User: How can a small helical binder cover a site where greasy leucines, a valine and bulky tryptophans lie beside polar and acidic side chains? The target is a bacterial DsrE/DsrF-like family protein, and the binder has 83 residues.

Target sequence: MKILSIVETAYRATLEEQDDTILWLNHVLKNAGADISLLLCGSAVNYAARGQDATGLAFGARRQVHPPALDKDLDKMIGVGVTVYAVTEDMHDCGLAQDDVIGGLTLLARAEIPALFDRFDQVWHW

Starting binder: PSLYQILRLLEKLAGRSNDEDVIQAIRIVIMIYRRAERRRRRRRSRRIEEALEELEELLEDLEERLRRDGGSGRRRRRRRRAA

Folding the sequences together gives this model.
Amino acid sequence: MKILSIVETAYRATLEEQDDTILWLNHVLKNAGADISLLLCGSAVNYAARGQDATGLAFGARRQVHPPALDKDLDKMIGVGVTVYAVTEDMHDCGLAQDDVIGGLTLLARAEIPALFDRFDQVWHW
Amino acid sequence: PSLYQILRLLEKLAGRSNDEDVIQAIRIVIMIYRRAERRRRRRRSRRIEEALEELEELLEDLEERLRRDGGSGRRRRRRRRAA
């Protein structure tokens, strides 16, 4: 059973435990033997930004004091075989060039998303 | 995703994989859905509560399996208290 897990809204999640908890769950499910891939879209593409503080994740320009290390969580997931898709248009909208993000992402045009969904048995939307 | 989709996945994984990883996944799922349920009236979440109960039973069974490997008897006595 192939599962695509969509993570879409970074600023809602990065100041809250929920998105790092969602990444954590998907990582643990992969380790437990689930066939899980991730799709980062919307502002969640910022999770793949290398070593950045949480400046792009502020609510109303307020900065987080302890920036999350979600890029390293994604690196670990890629390292254990999770395919991590990122929507190219959303990266551009967030000001991220390819050099700004971790390696190993599978870049995807927004128009390719419907075909991507057809390759999976379940699509989980968080 | 629906909690039942996750429950069915975890049931399949519990039969085929490392029990410790499945236990950790179950604990995370329970935490996520309990937090979400606190934001809502409990009466309207009966379906969610039933799925959480099934997850808790699966968790207990897996923990019992690990204790048998480790030799703990305390939970075992409670389950056999027909005496």

Expert: It has to bury the nonpolar surface without crowding it or stranding polar groups away from water. At the start, the binder's P1 and first-helix I6 rest on the target's W124 and W126, while L9 and L13 lie near the target's A34. The binder's second helix lays A25, I28, V29 and I32 along a target helix bearing T21, W24, L25, V28 and L29. All structures and binding effects here are model predictions, not experimental findings.

User: With that as the baseline, what does L9F+N18P do?

Expert: It is predicted to improve binding and becomes the baseline. F9 keeps leucine's contacts with the target's M1, I3, A34 and W124 but loses L29. Binder R35 gains a hydrogen bond to target T21, while L13 loosens its hold. Loop position 18 makes no lasting contact before or after. The ring may cover the nonpolar patch better, or proline may stiffen the loop; their effects cannot be separated.

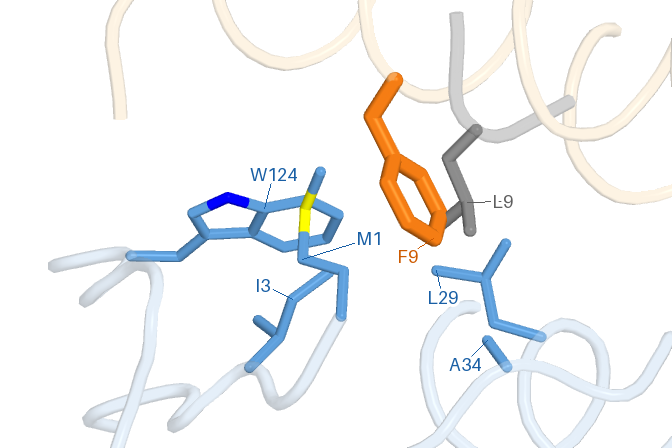
L9F beside the target's M1, I3, L29, A34 and W124, with the old side chain gray, the new one orange and target residues blue. Dashes in these pictures mark polar contacts in a single prediction; the text follows the consensus of the predictions, so the two can differ.

User: What about R16I+I28Y+R79K?

Expert: These mutations are predicted to impair binding severely, leaving no reliable placement for the binder. Its I28 normally sits against the target's W24, L25 and V28, whereas R16 only grazes the target and R79 has no stable partner. Tyrosine's bulk and hydroxyl may fit that greasy patch poorly.

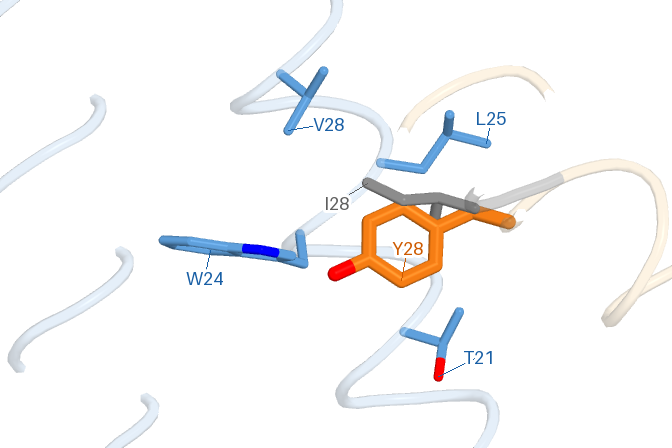
I28Y with the target's T21, W24, L25 and V28.

User: And L13G+I28Y+R40K?

Expert: Binding is predicted to be greatly impaired, again without a dependable bound structure. The binder's L13 and R40 only brush the target in the baseline. The recurring I28Y draws suspicion, although glycine could also weaken the first helix.

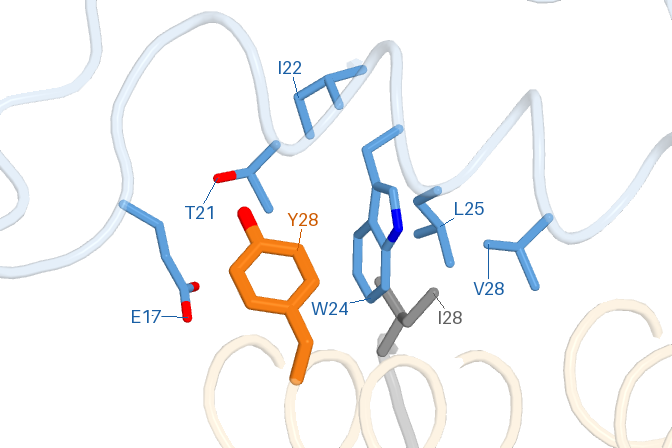
I28Y among the target's E17, T21, I22, W24, L25 and V28.

User: How does V22E+I28M+R40Q fare?

Expert: The predictions show heavily impaired binding and no trustworthy complex. Methionine keeps binder position 28 nonpolar but exchanges a compact, branched side chain for a long, flexible one. V22 has no regular target contact, so a charge there might instead disturb the binder's own fold.

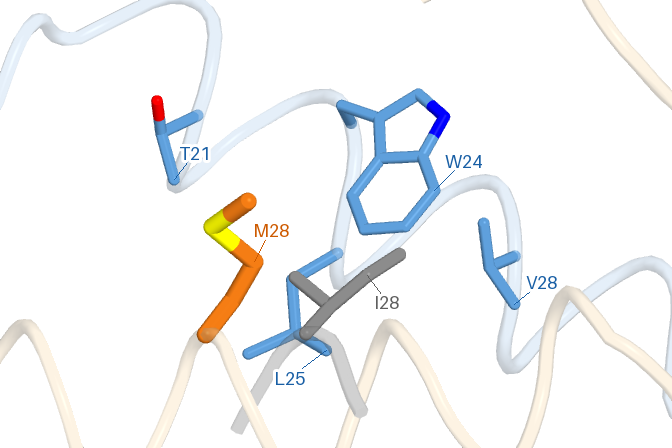
I28M facing the target's T21, W24, L25 and V28.

User: What happens with Q5F+V22L+Q24W?

Expert: This design is predicted to impair binding sharply, and its position on the target is unresolved. Binder Q5 hydrogen-bonds to target Q122 in the baseline, which phenylalanine's side chain cannot do. Tryptophan may also be too large where binder Q24 meets target V28, while V22L lies away from the interface.

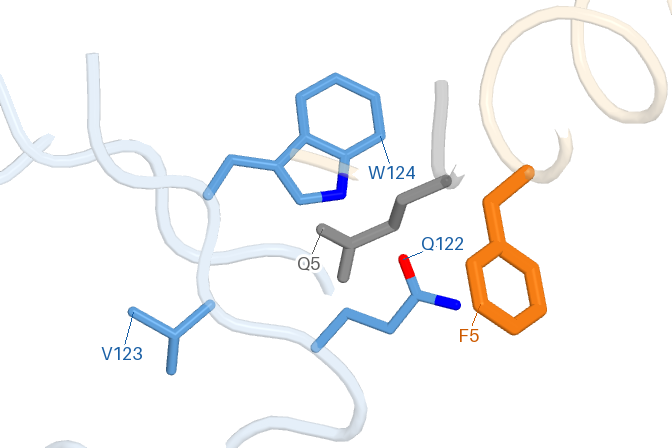
Q5F near the target's Q122, V123 and W124.

User: What is the result of I28M+I32F+R39K?

Expert: A large impairment of binding is predicted, though the binder still docks. M28 retains the target's W24, L25 and V28, and K39 preserves the salt bridge to target E17. F32 still meets the target's T21, I22, L25 and W126, but loses isoleucine's contact and backbone hydrogen bond with Q18. The binder's Q5 and R35 lose their hydrogen bonds too. The larger ring may be nudging the helix away from its polar partners.

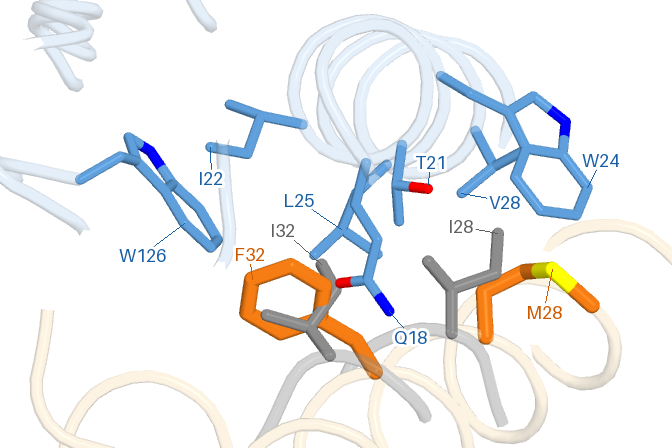
I32F and I28M against the target's Q18, T21, I22, W24, L25, V28 and W126.

User: And L13F+I28M?

Expert: The pair is predicted to impair binding substantially. F13 gains contact with the target's A32, G33 and A34, but M28 trades target V28 for T21. The binder's D21 and Q24 lose target A32 and V28, respectively, and Q5 loses its hydrogen bond. Extra contact at one spot seems to come at the expense of the second helix's fit.

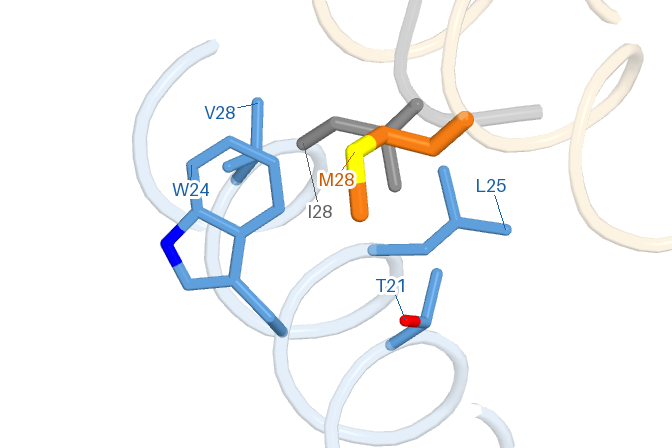
I28M alongside the target's T21, W24, L25 and V28.

User: What does I28L+D69Q give?

Expert: Predicted binding is essentially unchanged, so the baseline stays. L28 holds the target's W24 and L25 but lets go of V28, and binder R35 loses its hydrogen bond to target T21. Position 69, in the binder's third helix, stays clear of the target. Leucine is probably tolerated because it matches isoleucine in size and greasiness.

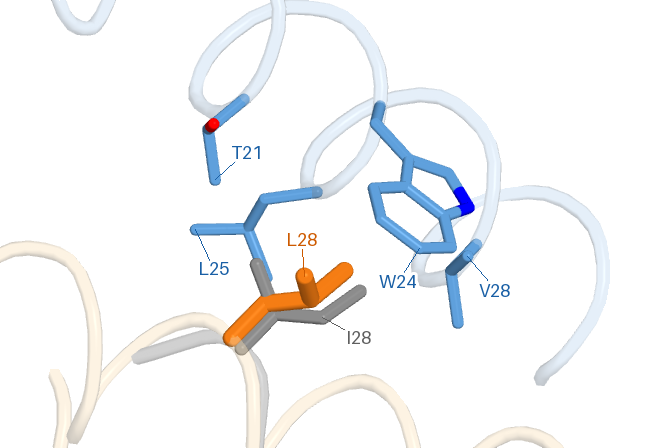
I28L next to the target's T21, W24, L25 and V28.

User: How about Q24E+M31I?

Expert: This combination is predicted to impair binding. E24 touches target V28 just as glutamine does, while I31 gives up methionine's light contacts with the target's Q18, T21 and W24. A charge beside valine or the shorter reach at 31 could be responsible, but the contacts do not settle it.

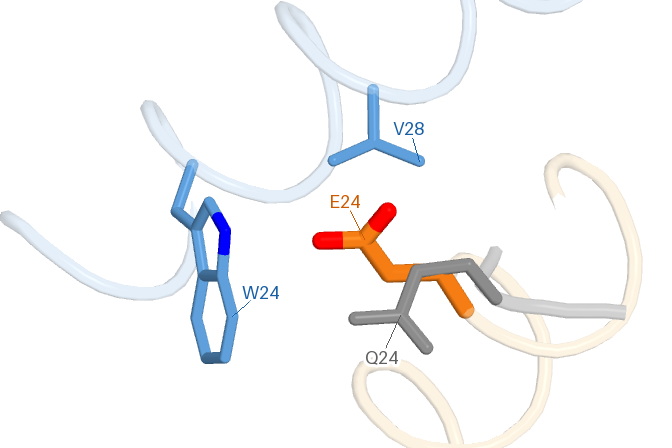
Q24E by the target's W24 and V28.

User: What comes of L10H+D21N+Q24P?

Expert: Together they are predicted to impair binding badly, with no credible docking. In the baseline, binder D21 rests against target A32, Q24 against V28, and L10 skims L29. Proline removes a backbone hydrogen-bond donor and may distort the second helix, while histidine brings polarity to a nonpolar spot.

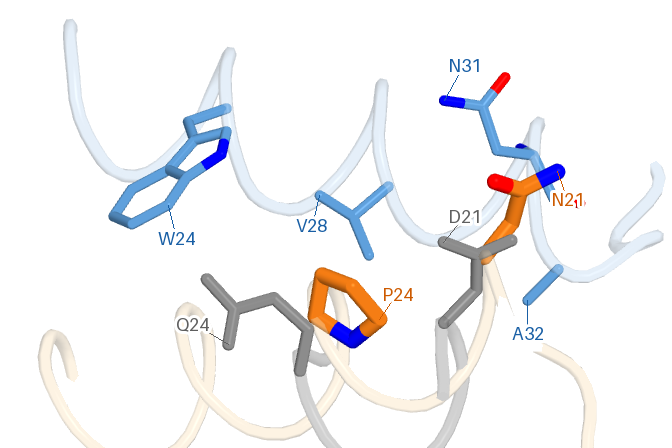
D21N and Q24P, overlaid on the baseline pose, with the target's W24, V28, N31 and A32.

User: And I6F+M31N+A36S?

Expert: Strongly impaired binding is the prediction, and the binding mode is uncertain. Binder I6 lies against the target's W124 and W126, where a rigid ring may not fit. M31N and A36S also make two lightly contacting positions more polar and less helix-friendly.

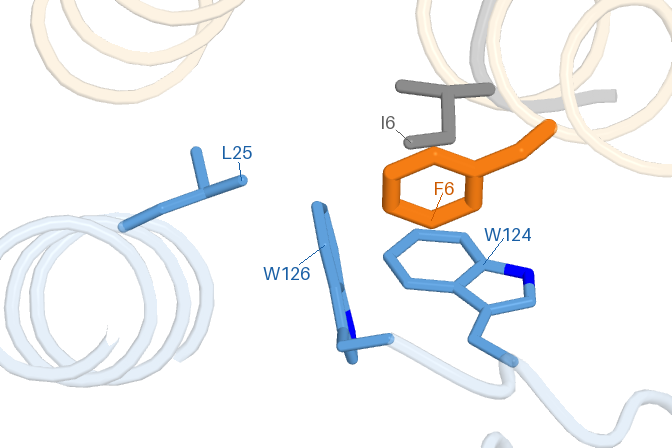
I6F, overlaid on the baseline pose, near the target's L25, W124 and W126.

User: What about D21M+I28F+Y33L?

Expert: This set is predicted to impair binding markedly, and no convincing complex emerges. It replaces the binder's contact with target A32, shrinks a residue that grazes target W126, and puts a ring at 28. Since phenylalanine has no hydroxyl, bulk is a plausible problem shared with I28Y, though neither appears alone.

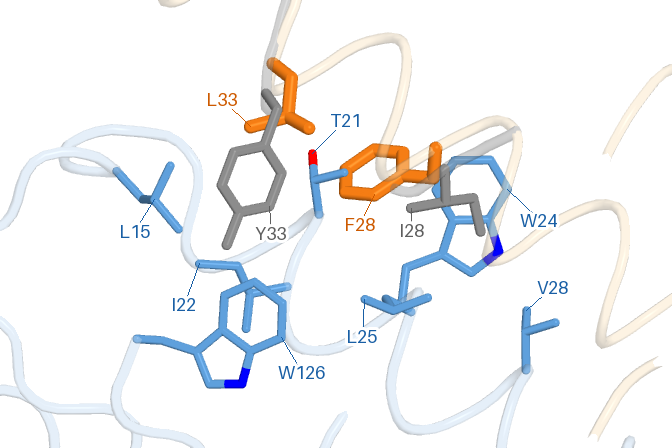
I28F and Y33L, overlaid on the baseline pose, with the target's T21, W24, L25, V28 and W126.

User: How does P1L+F9Y+I32S do?

Expert: Binding is predicted to be severely impaired, with no well-defined arrangement of the chains. All three binder positions normally cover nonpolar surface. Leucine replaces the proline against the target's W124 and W126, tyrosine adds a hydroxyl near target I3, and serine removes most of the side chain that spans target I22, L25 and W126. Any of these could contribute.

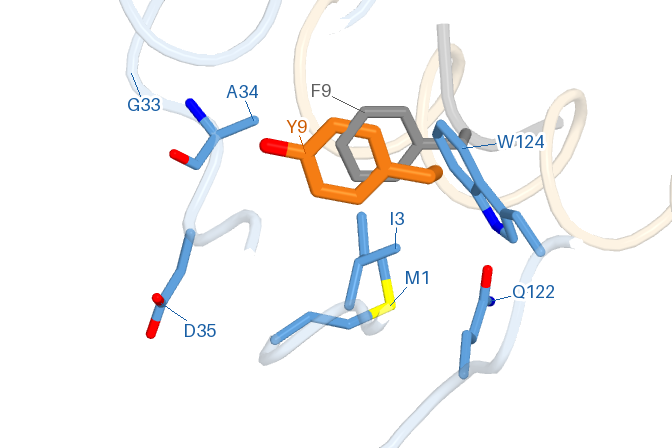
F9Y amid the target's M1, I3, A34, D35, Q122 and W124.

User: What is the effect of I6M+V29A+R41G?

Expert: These mutations are predicted to improve binding, and they carry forward as the new baseline. M6 keeps the target's W124 and W126, A29 only skims target L25 where valine pressed on it, and loop position 41 remains free. Binder F9 exchanges target A34 for L29, and Q5 loses its hydrogen bond, so that bond appears dispensable. Flexible methionine and smaller alanine may let the helices settle better, but no single mutation can take the credit.

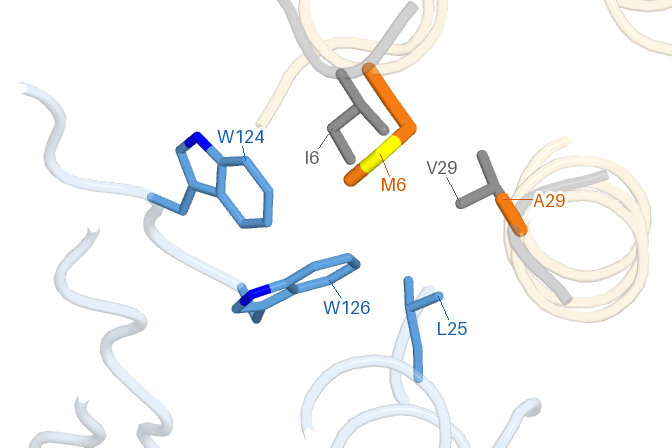
I6M and V29A with the target's L25, W124 and W126.

User: What does L10F+A25L+I32T do?

Expert: It is predicted to impair binding greatly, leaving the binder's placement in doubt. Binder A25 sits against target L29, which L10 also brushes, so enlarging both may crowd that spot. Threonine keeps the branching at 32 but offers less nonpolar surface to the target's I22, L25 and W126.

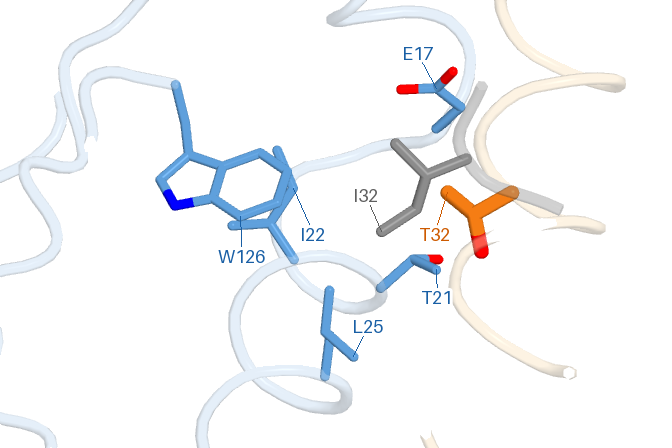
I32T, overlaid on the baseline pose, beside the target's E17, T21, I22, L25 and W126.

User: And Y33T+R39Y?

Expert: The prediction is a major impairment of binding, with the binder shifting position. T33 loses tyrosine's light touch on target W126, and Y39 loses arginine's contact with target E16. Binder P1 also leaves the target's W124 and W126, and F9 leaves L29. Removing a positive charge near the target's glutamates may matter, as may weakening the helix with threonine.

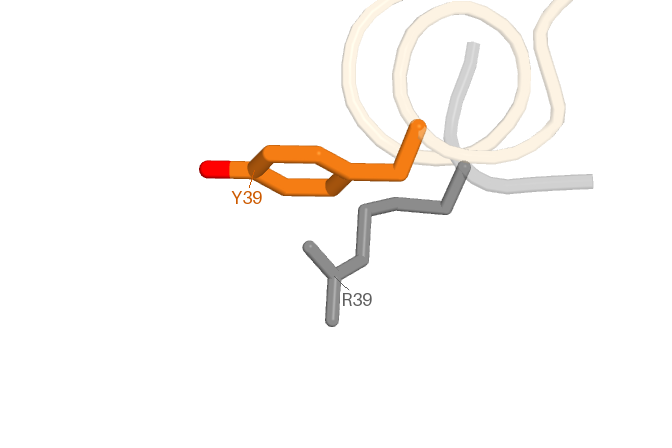
R39Y, with the old binder overlaid on the new pose and no target residue near enough to draw.

User: What happens with A25L+M31Q+R80W?

Expert: This design is predicted to impair binding drastically and yields no reliable complex. Binder M31 only grazes target T21, and R80 has no lasting contact. That makes the recurring A25L the likeliest cause, perhaps by wedging the helix away from target L29, although it is never tested alone.

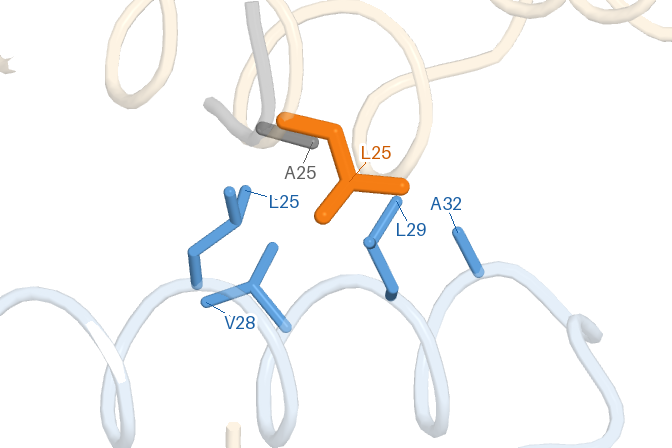
A25L, overlaid on the baseline pose, facing the target's L25, V28, L29 and A32.

User: Which design is best overall?

Expert: The one carrying I6M+L9F+N18P+V29A+R41G. It is predicted to improve binding greatly over the start, and its interface is modelled with confidence.

Final binder: PSLYQMLRFLEKLAGRSPDEDVIQAIRIAIMIYRRAERRRGRRRSRRIEEALEELEELLEDLEERLRRDGGSGRRRRRRRRAA

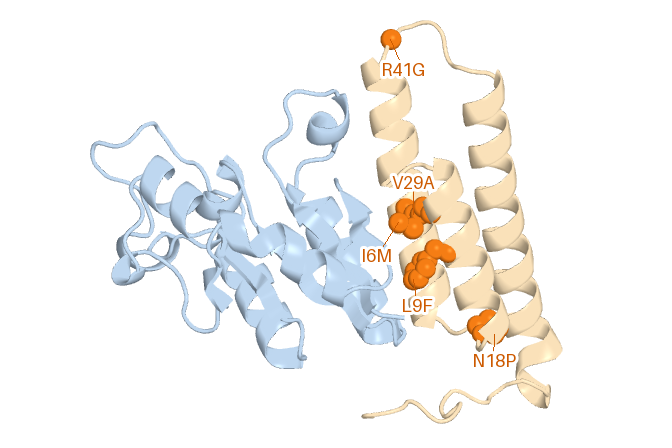
The whole final complex, with the target pale blue, the binder pale orange and side chains that differ from the start as orange spheres.

User: So what does this target want from a binder?

Expert: The predictions favor closely fitted nonpolar side chains, with the caution that every design changes several positions at once. At the binder's N-terminal end, they favor P1 and a flexible M6 against the target's W124 and W126, and an aromatic F9 over the target's I3, L29 and W124.

In the second helix, they favor a small A25 against target L29, isoleucine or leucine at 28 against target W24 and L25, and I32 across target T21, I22, L25 and W126. Alanine suffices at 29. At the edges, the best design keeps D21 by target N31 and A32, a neutral Q24 by target V28, and a positive R39 by target E16.

The predictions disfavor designs with rings or methionine at binder position 28, leucine at 25, or phenylalanine or small polar residues at 32. The same goes for phenylalanine at 6, tyrosine at 9, and proline, tryptophan or glutamate at 24.